Q: The target is DndE, a DNA sulfur modification protein from Halomonas: MLTDRKFSLTKKTEDRLKRAKQASGQSINQLANENFFLSLEKNFKVRLENLERPTMGTIKLDKSTWLGECQVVVEVALKNLYPSASPDEAAILWALHVESGI

The starting binder is a nanobody: QVKLEESGGGLVQAGGSLRLSCAASGSVSSIYEMGWFRQAPGKEREFVADITIRYGYPYYADSVKGRFTIYRDNYKNTVYLQMNSLKPEDTAVYYCNAKTYDNPDPYWGQGTQVTVSS

This is the structural model for those sequences.
Amino acid sequence: MLTDRKFSLTKKTEDRLKRAKQASGQSINQLANENFFLSLEKNFKVRLENLERPTMGTIKLDKSTWLGECQVVVEVALKNLYPSASPDEAAILWALHVESGI
Amino acid sequence: QVKLEESGGGLVQAGGSLRLSCAASGSVSSIYEMGWFRQAPGKEREFVADITIRYGYPYYADSVKGRFTIYRDNYKNTVYLQMNSLKPEDTAVYYCNAKTYDNPDPYWGQGTQVTVSS
Repeated sequence: MLTDRKFSLTKKTEDRLKRAKQASGQSINQLANENFFLSLEKNFKVRLENLERPTMGTIKLDKSTWLGECQVVVEVALKNLYPSASPDEAAILWALHVESGI
Repeated sequence: QVKLEESGGGLVQAGGSLRLSCAASGSVSSIYEMGWFRQAPGKEREFVADITIRYGYPYYADSVKGRFTIYRDNYKNTVYLQMNSLKPEDTAVYYCNAKTYDNPDPYWGQGTQVTVSS
């Protein structure tokens, strides 16, 4: 399950999505959701045992704000892919999935 | 498998410019990000710049912003690093890397030496 604390994208992804927002007019959480689902379509996976914490961005939102109506689907997907991940690790994994889609 | 081949390194005076190239071959359709790291003698490898393959969004380490430009050739699976205003502290072996959907570990080139003399 994702953390109940506010969390962020990686710094790199945040900077990239701010540029994508300017071009498309979509919100940053809308863009994040689209790229997360693209990562699933592409079968992107992270090696959890070697998980290194990246530099995180400054936009911190709770999971209901990030995910909206996608929250249950995203949390189920992360649990299926990473059954042993802690809530904080799941937030990092989510950010890396979003990053792979851009 | 993906194979990466770097070129364009060499010796240049401070203030000069070089352009590095990295050509990807093999199963290139799985690459989603390509970039450059560098390693100076006795130091850890550090991030320099990368670029996404789908939309071409670059990202730079703070130490190179405004001096280095990363870009790609969409048709040749080649990424370039234009290095301007070079400083002696930019001296390092520069490694190309590629991240793919097929392998959680990135692929690495063999490196190209960049030497900036004062």

Where do they meet?

A: The site spans a basic helical stretch of the target (Lys12, Arg16, Arg19), the region around Phe44, and the chain's end at Ile102. Structures and outcomes here are computed by modelling the complex, not measured. Numbering runs sequentially along each chain, with no antibody scheme. Each design builds on the template, the best design so far.

Q: What does R54L do in CDR2?

A: It is predicted to be severely damaging. The binder's Arg54 rests against target Leu38 and hydrogen-bonds to the Gly101 backbone, despite the nearby positive Lys42. Leucine's side chain cannot make that bond, and the model finds no reliable complex.

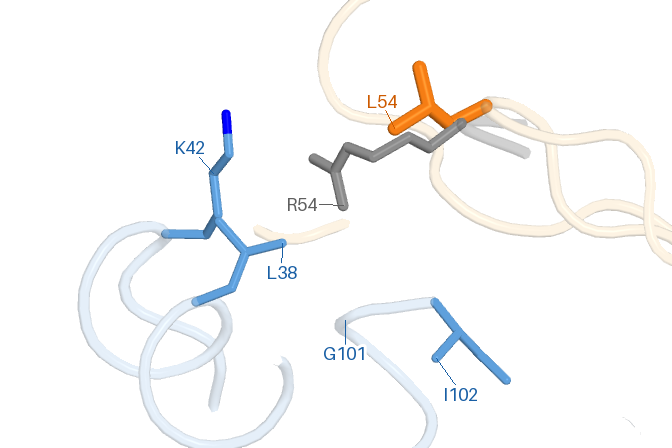
R54L is shown with the old side chain gray, the new one orange, and target Leu38, Lys42, Gly101 and Ile102 blue. Here and below, any dashes link polar atoms that lie close in one sampled model; some don't hold up in repeat predictions, and the text doesn't count them.

Q: And Y101N, in CDR3?

A: This swap is predicted to be damaging. Asparagine still touches target Lys42 and Phe44, but loses tyrosine's packing and hydrogen bond with Ser100, probably because it is too short.

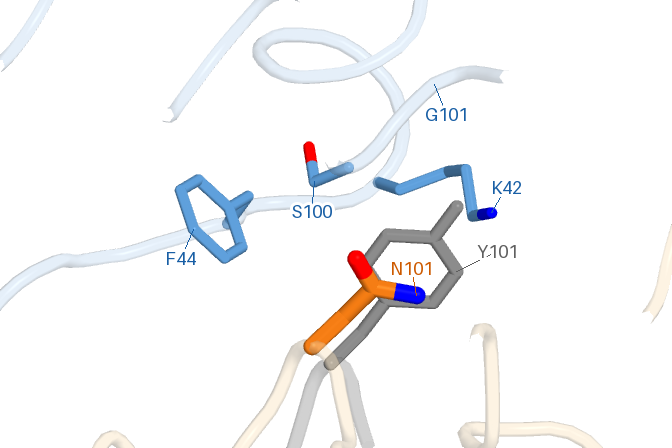
Y101N appears beside target Lys42, Phe44 and Ser100.

Q: How does Y57E fare in CDR2?

A: The predicted effect is damaging. Glutamate keeps the contacts with target Arg16 and forms a salt bridge with Arg19, but gives up packing against Arg19, Ala20 and Ile102. The ring's broad coverage seems worth more than an added charge pair.

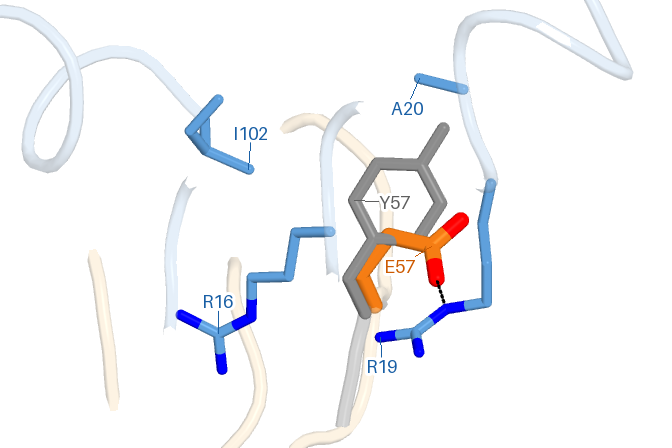
Y57E is drawn with target Arg16, Arg19, Ala20 and Ile102.

Q: What about D50W, in the same loop?

A: It is predicted to be highly damaging. The binder's Asp50 forms salt bridges with target Lys12 and Arg16. Tryptophan replaces that complementary charge with bulk, which may explain why no convincing arrangement emerges.

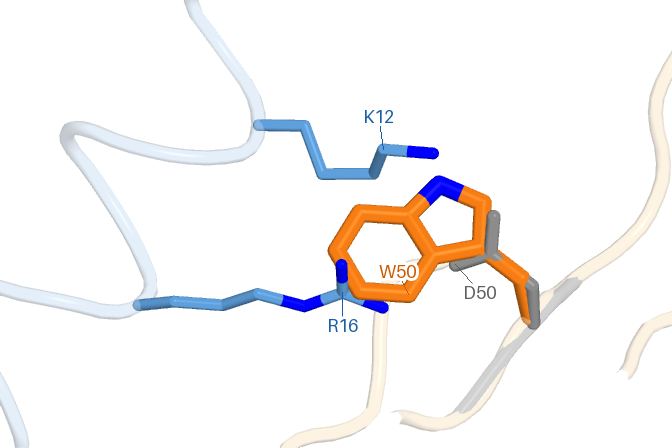
D50W is laid onto the template's pose near target Lys12 and Arg16.

Q: What happens with Y32D, in CDR1?

A: The prediction is that it is severely damaging. The binder's Tyr32 lies against target Phe44 and Ser100. A small, charged aspartate is probably a poor partner for the phenyl ring, and the binder's placement becomes uncertain.

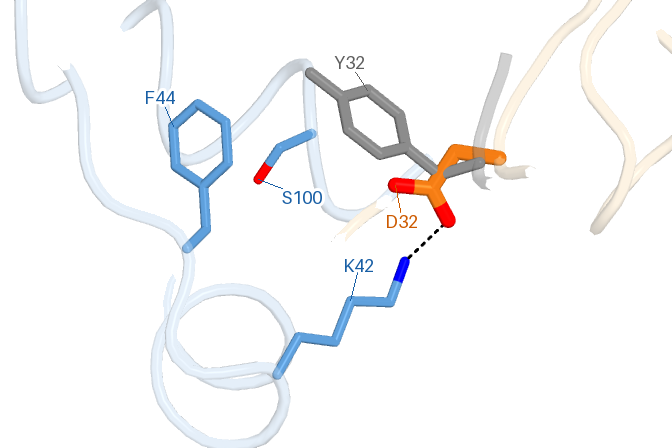
Y32D is shown with target Lys42, Phe44 and Ser100.

Q: And T52R, in CDR2?

A: This is predicted to be very damaging, leaving no dependable model of the complex. The binder's Thr52 fits against target Arg16 and Ile102 and hydrogen-bonds to the latter's backbone. Arginine plausibly crowds that spot while repelling Arg16.

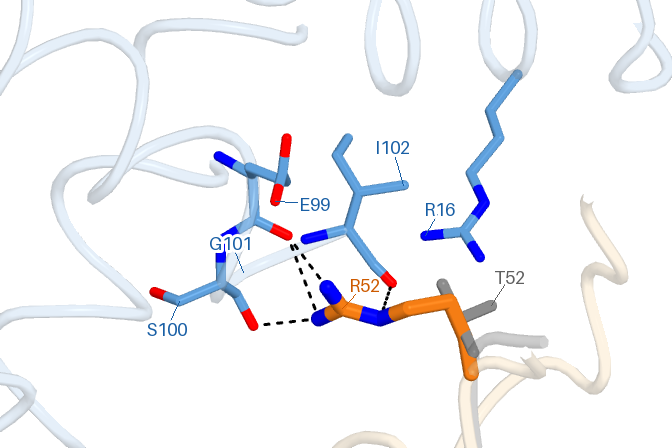
T52R appears with target Arg16 and Glu99 through Ile102.

Q: What does R54Q do?

A: It is predicted to be damaging, though less so than leucine. Glutamine only grazes target Leu38 and lacks the bond to Gly101, while the binder's Tyr57 loses touch with target Ile102. Both replacements remove a positive charge near target Lys42, so arginine's reach and hydrogen bonding apparently outweigh that repulsion.

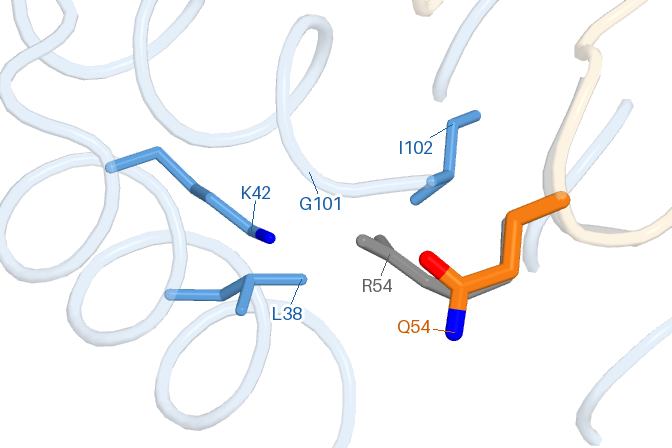
R54Q is drawn with target Leu38, Lys42, Gly101 and Ile102.

Q: How about D50Y?

A: Tyrosine here is predicted to be severely damaging. Like tryptophan, it cannot reproduce the salt bridges to target Lys12 and Arg16, and the binder has no clear position. Both results suggest a need for negative charge, small size, or both.

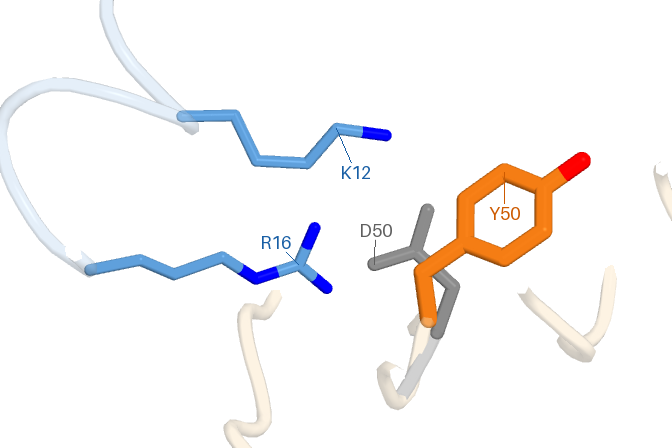
D50Y is overlaid on the template's pose beside target Lys12 and Arg16.

Q: What if T52M and Y59D come together in CDR2?

A: The pair is predicted to be highly damaging, with no trustworthy docking. Methionine removes the hydroxyl beside target Ile102, and aspartate removes the ring lying against target Lys12. Either swap, or both, could be responsible.

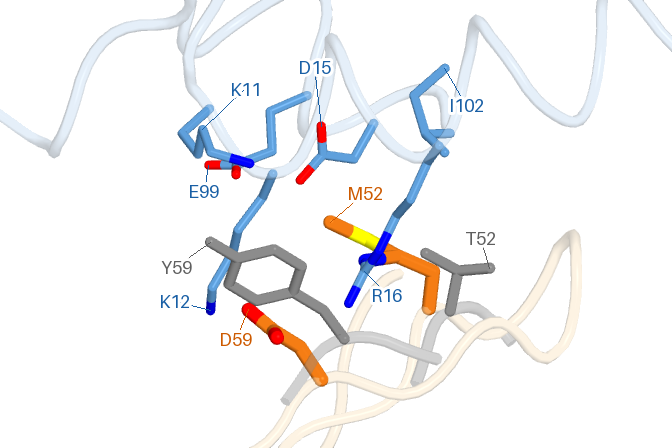
T52M and Y59D are shown with target Lys11, Lys12, Asp15, Arg16, Glu99 and Ile102.

Q: What about P106A, in CDR3?

A: It is predicted to be advantageous, and this design becomes the template. Neither proline nor alanine holds a lasting contact with the target, but their neighbours shift. The binder's Tyr101 trades its hydrogen bond to target Ser100 for a backbone-to-backbone bond with Lys45. Binder Pro104 moves from target Arg47 to Phe44, and binder Asp105 loses its salt bridge to Arg47. The binder's Glu33 also comes near the like-charged target Glu99. Removing proline's rigid ring may let the loop settle well enough to offset these costs.

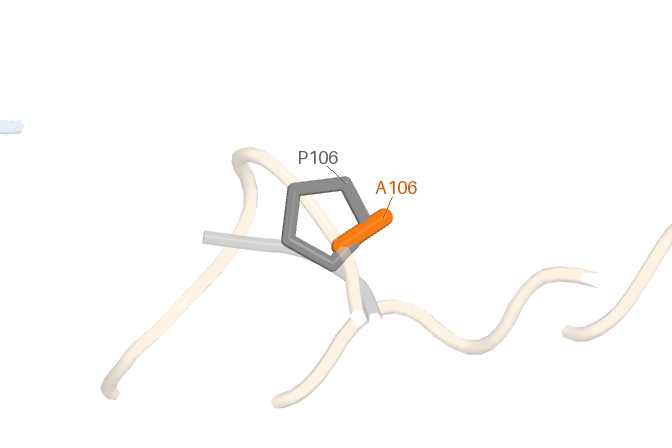
P106A is shown with no target residue close enough to draw.

Q: How do Y32V and Y55F fare together?

A: They are predicted to be severely damaging, and the model cannot place the binder reliably. Valine removes the ring facing target Phe44 and Ser100, whereas phenylalanine in CDR2 retains a ring that could meet target Ile102. Given Y32D, position 32 is the likelier cause, but this design does not isolate it.

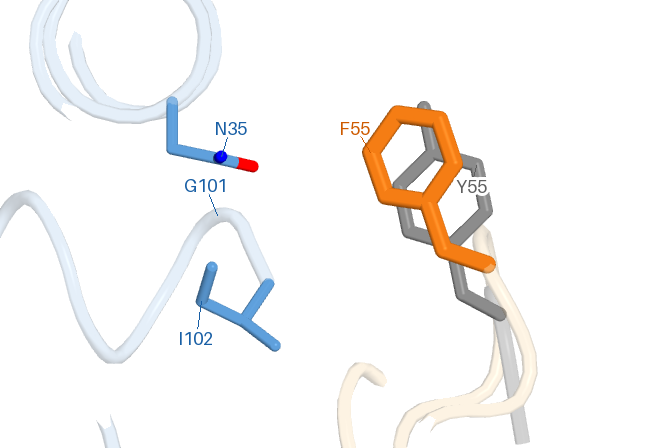
Y55F appears with target Asn35, Gly101 and Ile102.

Q: And Y101F with D105F, both in CDR3?

A: The combination is predicted to be damaging. The binder's Phe101 preserves tyrosine's contacts. In this template, binder Asp105 touches and hydrogen-bonds to target Asn50, and phenylalanine keeps only the packing. That lost bond is a plausible cause, although tyrosine's missing hydroxyl could also matter.

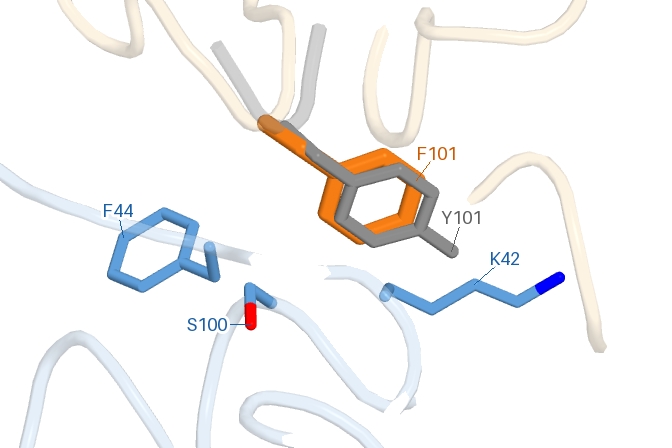
Y101F is drawn with target Lys42, Phe44 and Ser100.

Q: What comes of S30R in CDR1 with T52S in CDR2?

A: Together they are predicted to be advantageous, and both join P106A in the template. Where the binder's Ser30 has no consistent contact, arginine reaches the backbone of target Lys42 with a hydrogen bond. Binder Ser52 keeps the bond to target Ile102 while shedding threonine's packing against it and Arg16. Binder Tyr57 and Pro58 gain packing against target Arg19, though Pro58 loses its backbone bond there. Neither swap can take the credit alone.

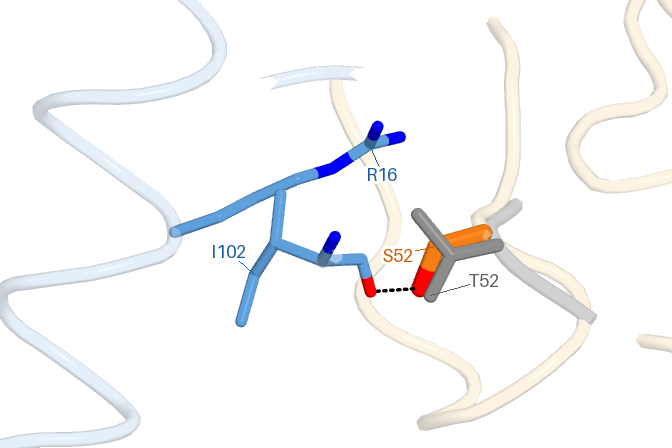
T52S is shown beside target Arg16 and Ile102.

Q: What does Y55I do?

A: It is predicted to be tolerated, with essentially no change, so the template keeps tyrosine. Isoleucine still rests against target Ile102 and adds a bond between their backbones, while binder Arg54 gains hydrogen bonds to target Asn35 and Gly101. However, binder Ser52 exchanges its bond to Ile102 for packing, and binder Pro58 leaves target Arg19. Gains and losses seem to cancel.

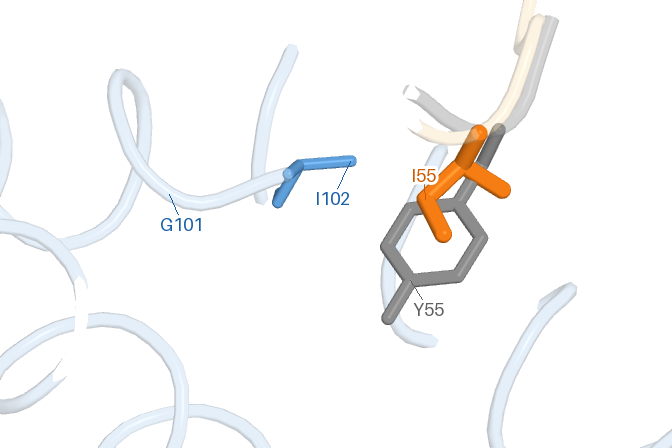
Y55I appears with target Gly101 and Ile102.

Q: And I51P, also in CDR2?

A: The predicted effect is severely damaging. Either residue only brushes target Arg16, so direct contact does not explain it. The binder's Asp50, Tyr57 and Pro58 lose packing against target Lys12, Ile102 and Arg19 respectively, while its Ser52 and Tyr55 find new contacts. Proline restricts the backbone and lacks an amide hydrogen, so it may distort the loop.

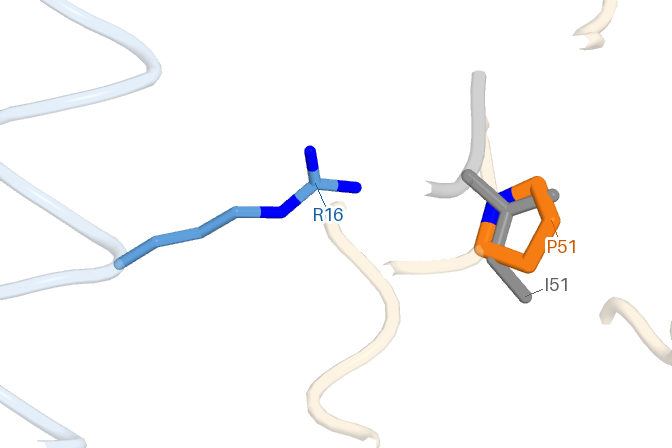
I51P is drawn with target Arg16.

Q: How does Y59W fare?

A: It is predicted to be advantageous and enters the template. The binder's Tyr59 lies against target Lys12 and Asp15, and tryptophan keeps both while reaching Lys11. Its larger ring probably covers more of the lysines' hydrocarbon stems, outweighing the packing lost between binder Pro58 and target Arg19.

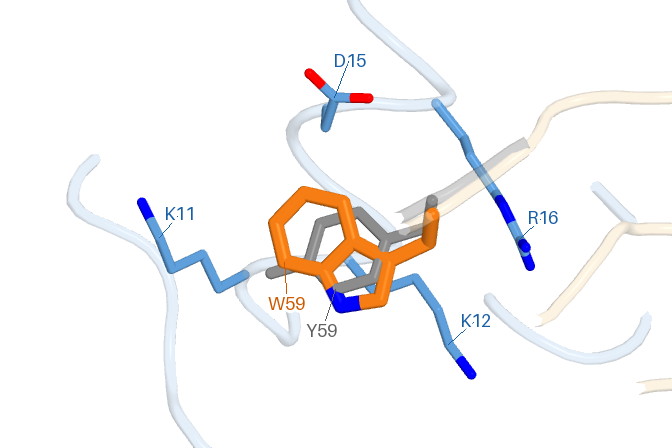
Y59W is shown with target Lys11, Lys12, Asp15 and Arg16.

Q: What about Y101G?

A: Glycine is predicted to be highly damaging, and no well-defined complex results. It removes the ring that meets target Lys42, Phe44 and Ser100, and may loosen the backbone that bonds to Lys45. Alongside Y101N, this suggests that the ring matters.

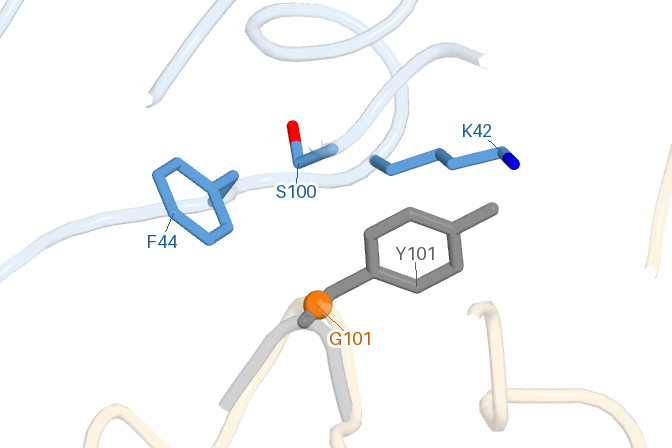
Y101G appears beside target Lys42, Phe44 and Ser100.

Q: And Y32D on the present template?

A: It is again predicted to be severely damaging. The binder's Tyr32 still sits against target Phe44 and Ser100, and with aspartate the docking becomes unreliable. The swaps carried forward apparently cannot compensate.

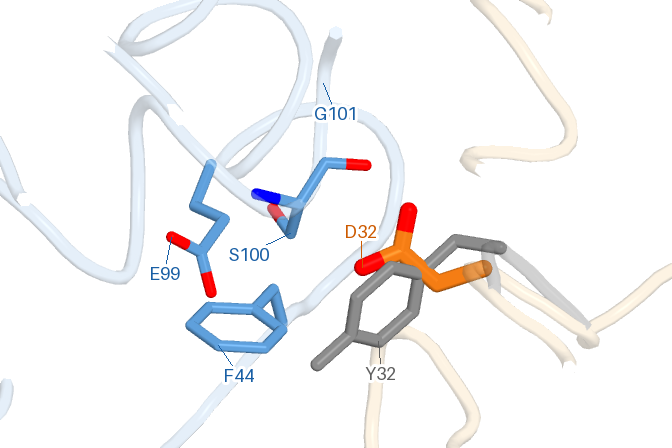
Y32D is laid onto the template's pose near target Phe44, Glu99, Ser100 and Gly101.

Q: Which design is best overall?

A: The one carrying S30R, T52S, Y59W and P106A. Together these are predicted to be strongly advantageous over the start, with a confidently modelled interface.

Its sequence is: QVKLEESGGGLVQAGGSLRLSCAASGSVSRIYEMGWFRQAPGKEREFVADISIRYGYPWYADSVKGRFTIYRDNYKNTVYLQMNSLKPEDTAVYYCNAKTYDNPDAYWGQGTQVTVSS

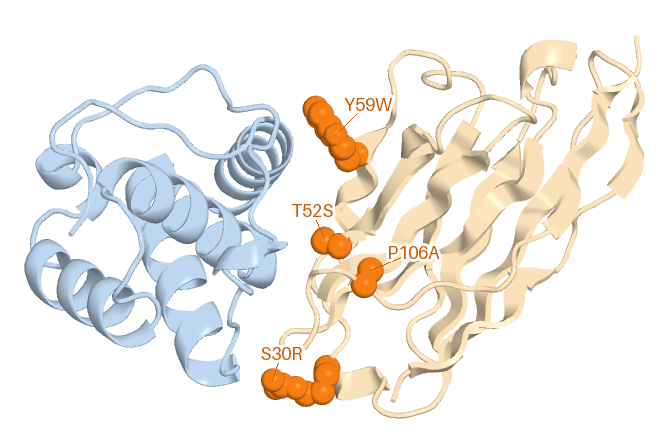
The whole final complex shows the target in pale blue, the binder in pale orange, and side chains that differ from the start as orange spheres.

Q: What does this target want from a binder?

A: The predictions favor acidic side chains facing target Lys12 and Arg16, supplied by binder Asp50 and Glu33, though the latter is never varied. They favor aromatic rings at binder positions 32 and 101 around target Phe44 and Ser100, tyrosine at 57 across Arg16 to Ala20, and tryptophan at 59 against Lys11 and Lys12.

Near the target's terminal Ile102, they prefer a small hydroxyl-bearing residue at binder position 52 and arginine at 54, while 55 accepts tyrosine or isoleucine. Alanine at 106 appears to help indirectly, and arginine at 30 is supported only in company with Ser52.

They argue against bulky residues at binder positions 50 and 52, proline at 51, and trading interface rings for small or acidic side chains, even where a basic target residue offers a salt bridge.